Biochemist: What is the target, and where does the binder sit on it?

Structural biologist: It is a DUF5606 domain-containing protein from a Bacteroidota bacterium. The site consists of strands and adjoining loops, met by two helices of a 66-residue minibinder. All structures and binding effects here are predicted rather than measured.

Biochemist: The target sequence is: MKFSEIVSITGLPGLYRVLNSKSNGVVVTGLEDGKSQFISVRVHAISNLESISMYMKDGETRELKFIFSDMLKMENDTPPADSKASNDELRNYFKKIEPNHDTERVHVSDIKKAIKWYHILKSNNLIKSEEDWKKEEGTAEEEDKKEG

The starting binder is: SEAENRAELREFRELLRETARKAPIAEQPGLYSAFRDYARKDAAPELVPEMLRITDEVQREIERQQ

Predicted structure:
């Protein structure tokens, strides 16, 4: 099972695991409620979570999955801000997690969403260390089979 | 067009059938509900009766095989 199966869906809260897909849409289950849905690509934009990145100050981007890895690594020393925390508390938290994020392009609402997604992913055991994810990328290339 | 409608109904059927065959028995009722909800909420009005009929047909097909 891979992080690559997780999507966000425009207009719907939370995160979803893709069960199956065709050109007209996807069947998903909600990671929070376990409920199955058929999502039409004509009605909703569907984004693979692994493809989502955050803006950095230097004009670069960083993949969100690695930011989740840092949040997990640092949780004991720097626990995530509460969902009802002030804007300053949310900003201070993220400054500790990723000091190089672009504070003009990354809004407080993006920080709140990242924290919510972090908790969903953590409770589903979907967050790996940056090192482990990079090892899997190398291993996945080697595991390609000839004829399956 | 009628050709586009037939293609959409075919893809609807195949997506449901493939997904239901892979799913654990306990999850299958939720899939049938999901496809009915899609038909009622999002499908073109002229396709809704056939999509509901397709969902019933696939449900009976899968349940008979179990």
């Amino acid at each position: 099972m891979k992080f690559s199966e997780i999507v966000s869906i425009t207009g719907l809260p939370g995160l979803y695991r893709v069960l199956n897909s065709k050109s007209n849409g996807v069947v998903v289950t909600g990671l929070e409620d376990g409920k199955s849905q058929f999502i039409s690509v004509r009605v909703h934009a569907i984004s693979n979570l692994e493809s989502i990145s955050m803006y950095m100050k230097d004009g670069e981007t960083r993949e969100l999955k690695f930011i989740f890895s840092d949040m997990l690594k640092m949780e004991n020393d720097t626990p995530p801000a509460d969902s009802k925390a002030s804007n300053d508390e949310l900003r201070n938290y993220f400054k500790k997690i990723e000091p190089n994020h672009d504070t003009e392009r990354v809004h407080v609402s993006d920080i709140k969403k990242a924290i919510k997604w972090y908790h969903i992913l953590k409770s589903n055991n979907l967050i790996k260390s940056e090192e482990d994810w990079k090892k899997e990328e190398g291993t996945a290339e080697e595991e390609d089979k000839k004829e399956g | 067009s009628e050709a586009e409608n037939r293609a959409e109904l075919r893809e609807f059927r195949e997506l449901l059938r493939e997904t239901a065959r892979k799913a654990p028995i306990a999850e299958q009722p939720g899939l049938y509900s999901a496809f009915r909800d899609y038909a009622r909420k999002d499908a073109a009005p002229e396709l809704v009766p056939e999509m509901l009929r397709i969902t019933d047909e696939v449900q009976r097909e899968i349940e008979r095989q179990q």

How do they fit together?

Structural biologist: On binder helix 1, Leu15 nestles against target Asn20, Ser21, Lys22, Val27 and Phe38, while glutamates and a threonine make polar contacts. From helix 2, binder Ala34, Phe35 and Tyr38 line the target strand running from Ser36 to Ser40.

Biochemist: Taking that as the baseline, what does Ala39→Val in helix 2 do?

Structural biologist: The mutant ranks far lower. Binder Ala39 has no persistent target contact, yet with valine the complex cannot be modelled reliably. Contacts don't explain this; the branched side chain may disturb the binder's own fold.

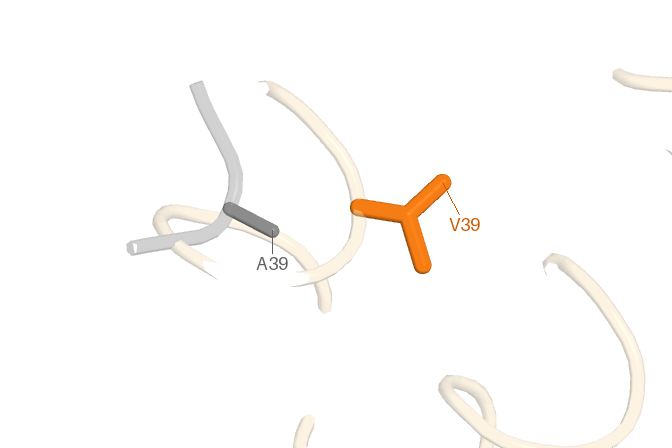
Ala39→Val, with the old side chain gray and the new orange; target residues, blue elsewhere, are too distant to appear. These views use one predicted model apiece and draw its polar contacts as dashes; the text counts only contacts that most of the models share.

Biochemist: And Glu14→Gln in helix 1?

Structural biologist: It is expected to hurt. Either side chain only grazes target Lys22, so the cost may come from losing a negative charge near that lysine.

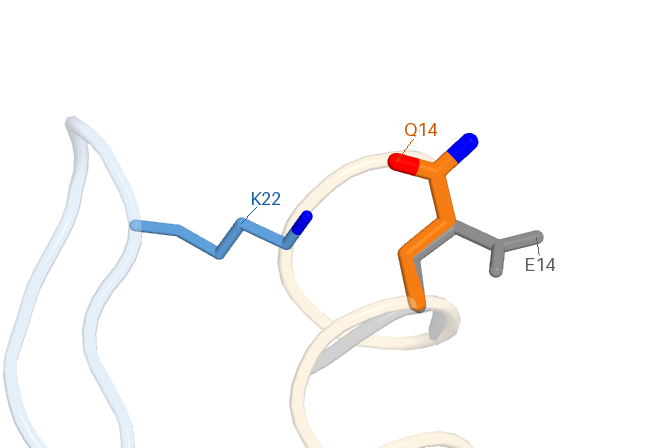
Glu14→Gln beside target Lys22.

Biochemist: What about Lys22→Gln + Ala34→Tyr in the binder?

Structural biologist: The pair is computed to be strongly unfavorable. Binder Lys22 brushes target Asn20, and Ala34 rests on target Ser36 and Gln37; the mutant has no dependable placement. Tyrosine may be too bulky, though the two effects aren't separated.

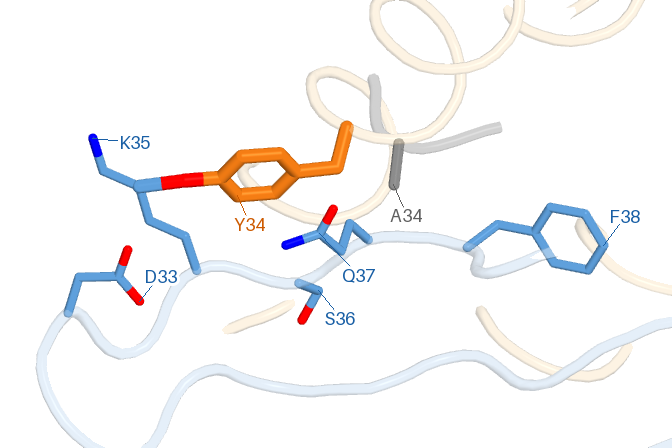
Ala34→Tyr with target Ser36, Gln37 and Phe38.

Biochemist: How does Thr19→Met fare?

Structural biologist: It ranks much lower. Binder Thr19 hydrogen-bonds to target Asn20 and touches target Val27. Methionine leaves the binding mode uncertain, plausibly because it adds length and removes the hydroxyl.

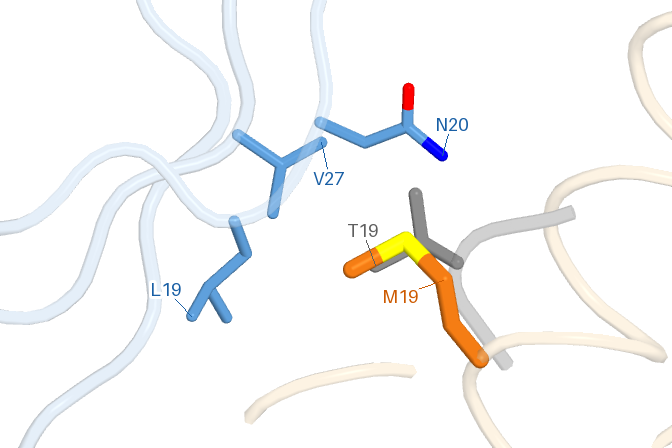
Thr19→Met with target Leu19, Asn20 and Val27.

Biochemist: And Tyr38→Leu?

Structural biologist: That is expected to hurt badly. The binder's tyrosine lies against target Phe38 and Ser40, and no convincing complex emerges with leucine. This surface seems to prefer a flat ring.

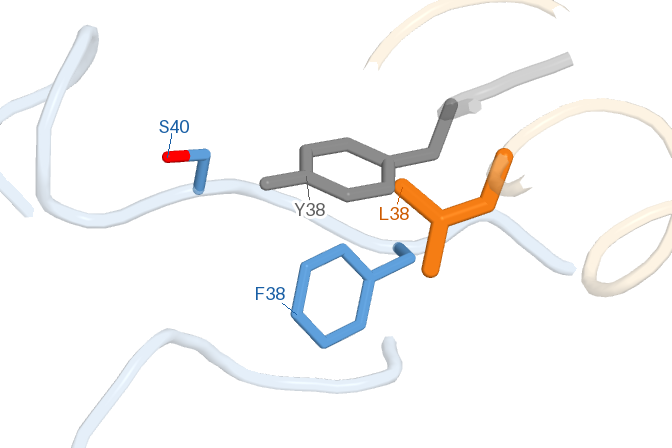
Tyr38→Leu with target Phe38 and Ser40.

Biochemist: What happens with Glu11→Asp + Leu31→Gln, one in each helix?

Structural biologist: The mutant ranks far lower. Binder Glu11 hydrogen-bonds to target Ser23, while binder Leu31 skims target Leu19, Val27 and Ser36. With both replaced, the arrangement is unresolved. Aspartate's shorter reach or glutamine's polarity could be responsible.

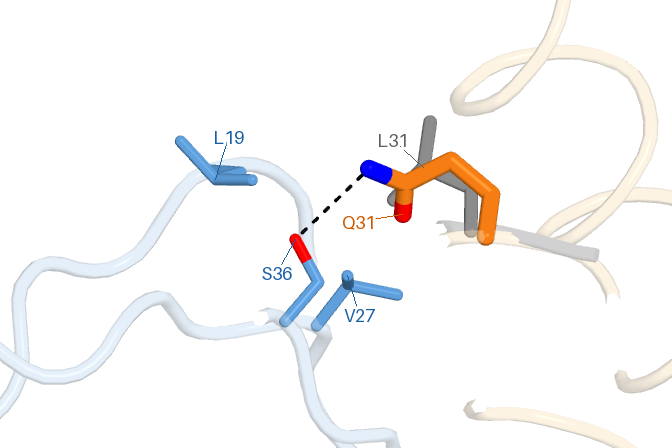
Leu31→Gln with target Leu19, Val27 and Ser36.

Biochemist: And Glu18→Ile + Tyr38→Leu?

Structural biologist: This is computed to be very unfavorable, with no reliable pose. Isoleucine cannot keep binder Glu18's salt bridge to target Lys22, but Tyr38→Leu is already damaging alone, so the bridge's worth remains unknown.

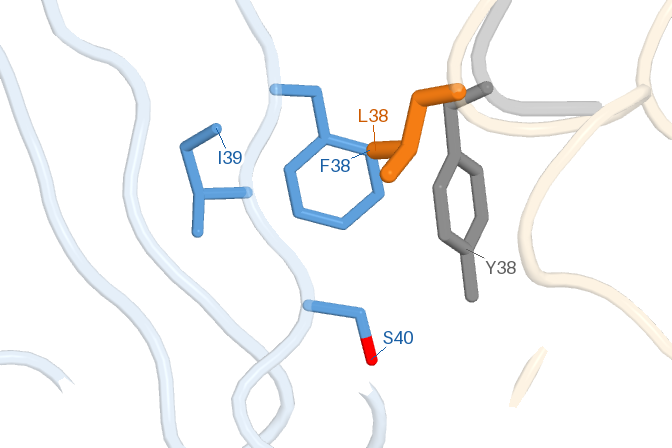
Tyr38→Leu, overlaid on the baseline pose, with target Phe38, Ile39 and Ser40.

Biochemist: What of Leu15→Glu + Phe35→Ile?

Structural biologist: Together they are expected to hurt greatly, so the starting design remains the baseline. Both original residues contact target Val27 and Phe38, and the mutant finds no clear seat. Burying a charge on that hydrophobic patch is probably costly, although losing the ring may contribute.

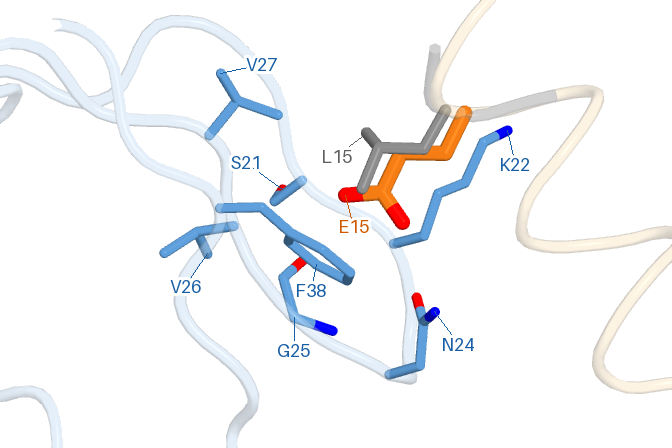
Leu15→Glu, overlaid on the baseline pose, with target Lys22, Val27 and Phe38.

Biochemist: How about Phe12→Met in helix 1?

Structural biologist: It ranks higher and becomes the baseline. Binder Phe12 leans on target Phe38, whereas methionine just reaches target Asn24, and binder Leu15 gains contact with target Val26. A flexible side chain may let the helix settle more comfortably.

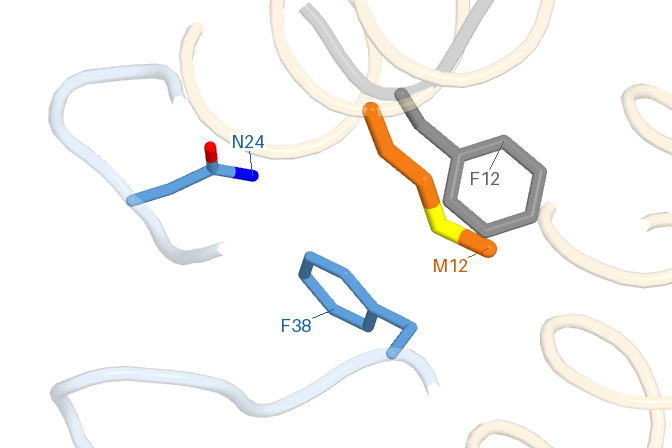
Phe12→Met with target Asn24 and Phe38.

Biochemist: And Tyr38→Phe + Asp42→Asn in helix 2?

Structural biologist: The pair is computed to be favorable, and both carry forward. Binder Phe38 keeps the contacts with target Phe38 and Ser40, while Asn42 touches target Val43 more lightly than aspartate does. Binder Glu11 gains contact with target Lys22 and a hydrogen bond to target Asn24, and Met12 now meets target Phe38. In exchange, binder Thr19, Ala34 and Phe35 lose some packing. Dropping the hydroxyl, the charge or both could account for the gain.

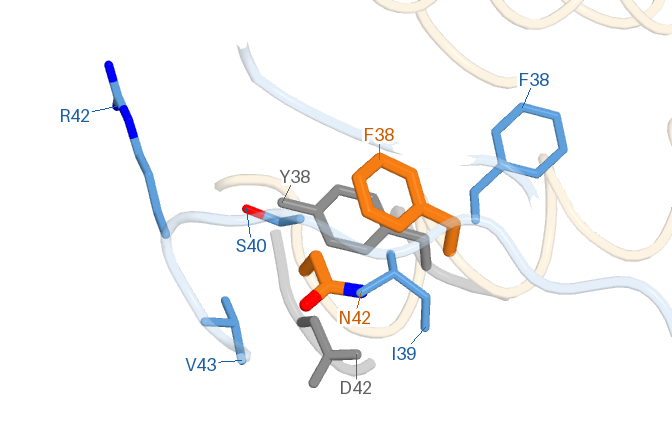
Tyr38→Phe + Asp42→Asn with target Phe38, Ser40, Arg42 and Val43.

Biochemist: What does Leu15→Ile do on that baseline?

Structural biologist: It ranks far lower. Isoleucine still reaches target Lys22, Val26, Val27 and Phe38, but loses Asn20, Ser21 and Gly25. Binder Glu11 also loses its hydrogen bond to the backbone of target Asn24, although some packing returns elsewhere. Since the side chains are isomers, the position of the branch probably matters.

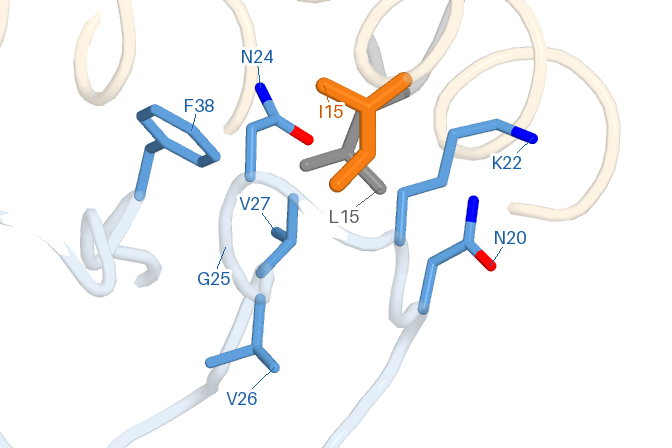
Leu15→Ile with target Asn20, Lys22, Val27 and Phe38.

Biochemist: And Leu15→Val?

Structural biologist: Valine is expected to hurt severely. It keeps target Asn20, Lys22, Val27 and Phe38 but gives up Ser21, Gly25 and Val26. It appears too short to fill leucine's space.

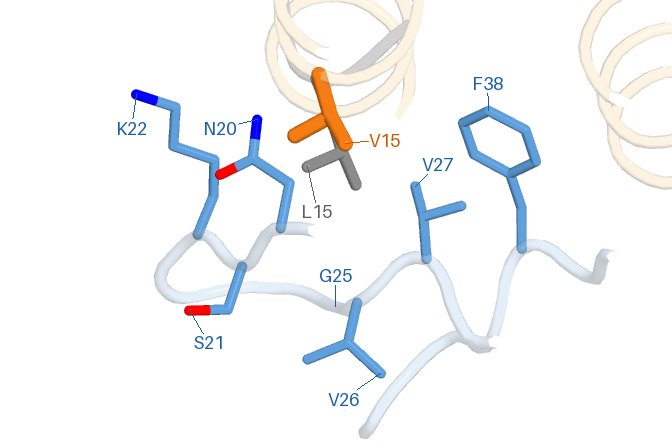
Leu15→Val with target Ser21, Gly25, Val26, Val27 and Phe38.

Biochemist: What about the reversal, Met12→Phe?

Structural biologist: It ranks much lower, so methionine stays. Binder Met12 sits against target Phe38, and restoring the ring makes the whole placement doubtful. That fits the idea that this spot suits a pliable side chain.

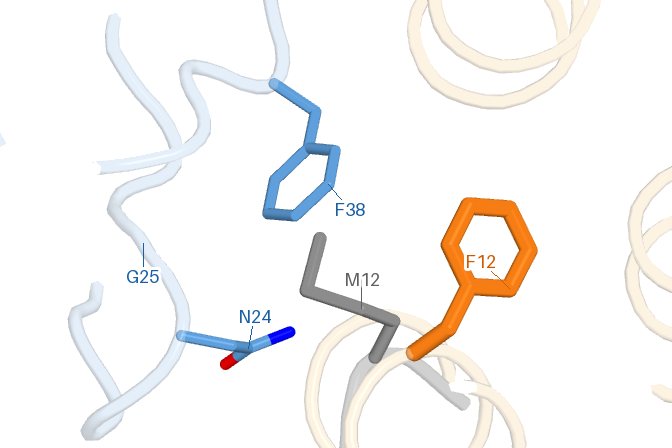
Met12→Phe with target Asn24, Gly25 and Phe38.

Biochemist: How does Ala34→Val fare?

Structural biologist: The substitution is computed to be highly unfavorable. Binder Ala34 now lies against target Ser36 and Phe38, and valine yields no trustworthy complex. There may be room for only a methyl group between helix and strand.

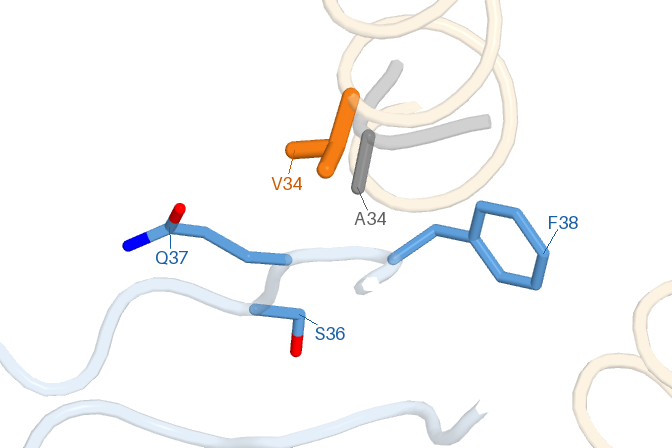
Ala34→Val with target Ser36, Gln37 and Phe38.

Biochemist: And the binder's Phe38→His?

Structural biologist: That mutant ranks far below the baseline. Phenylalanine covers target Phe38 and Ser40, but with histidine the docking is uncertain. A ring alone seems insufficient; histidine's may be too small or too polar.

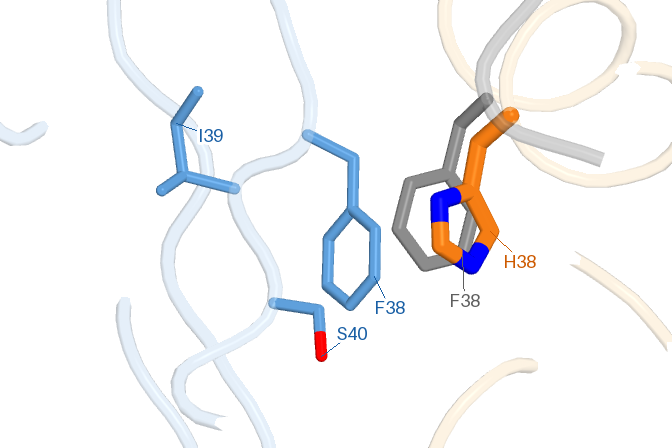
Binder Phe38→His with target Phe38, Ile39 and Ser40.

Biochemist: What about Arg13→Leu in helix 1?

Structural biologist: It is expected to help, and joins the baseline. Neither residue holds a lasting target contact, but binder Glu8 gains a hydrogen bond to target Ser40, and Met12 adds packing with target Asn24. The effect looks indirect, perhaps arising within the binder's own fold.

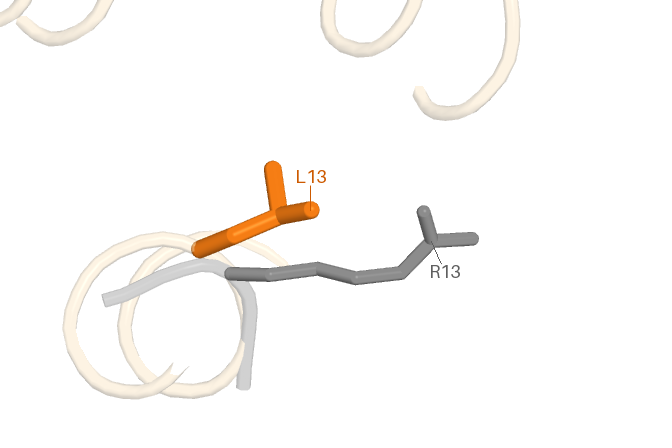
Arg13→Leu, with no target residue near enough to draw.

Biochemist: And Ala34→Ile?

Structural biologist: It ranks far lower. Alanine's fit against target Ser36 and Phe38 gives way to a poorly defined complex. As with valine, crowding is a likely cause.

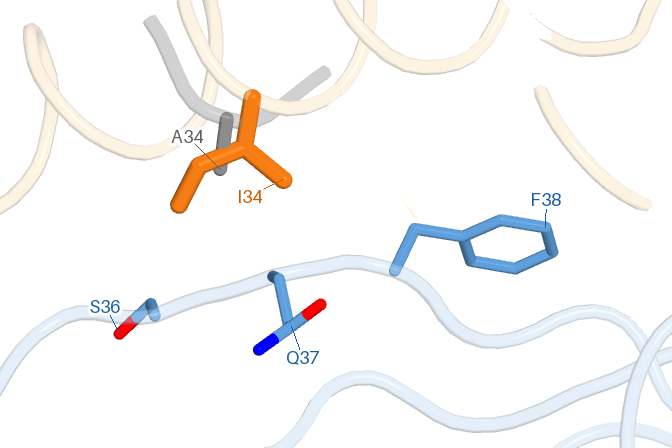
Ala34→Ile with target Ser36, Gln37 and Phe38.

Biochemist: Which design comes out best overall?

Structural biologist: The one carrying Phe12→Met + Arg13→Leu + Tyr38→Phe + Asp42→Asn. It ranks far higher than the start, and its interface is predicted with confidence.

Its sequence is: SEAENRAELREMLELLRETARKAPIAEQPGLYSAFRDFARKNAAPELVPEMLRITDEVQREIERQQ

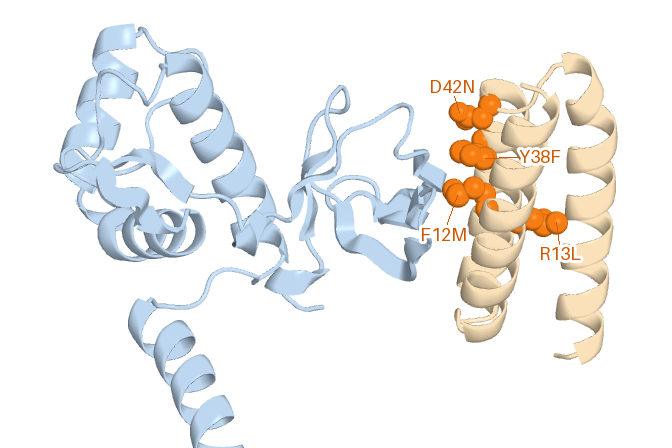
The final complex, with the target pale blue, the binder pale orange and the substituted side chains as orange spheres.

Biochemist: So what does this target want from a binder?

Structural biologist: The predictions favor closely fitted hydrophobic contacts around target Val27 and Phe38. On the binder, that means leucine at 15, flexible methionine at 12, small alanine at 34 and a six-membered aromatic ring at 38, best as phenylalanine alongside Asn42. Binder Leu16 and Phe35 complete the cover over target Phe38, and leucine is preferred to arginine at 13, outside the interface.

Around that core, the favored design keeps polar partners: binder Glu8 for target Ser40, Glu11 for target Ser23 and Asn24, Glu18 for target Lys22 and Asn20, and Thr19 for target Asn20.

The predictions argue against beta-branched residues at binder positions 15, 34 and 39, leucine or histidine at 38, phenylalanine at 12, methionine at 19, and trading Glu14 for neutral glutamine.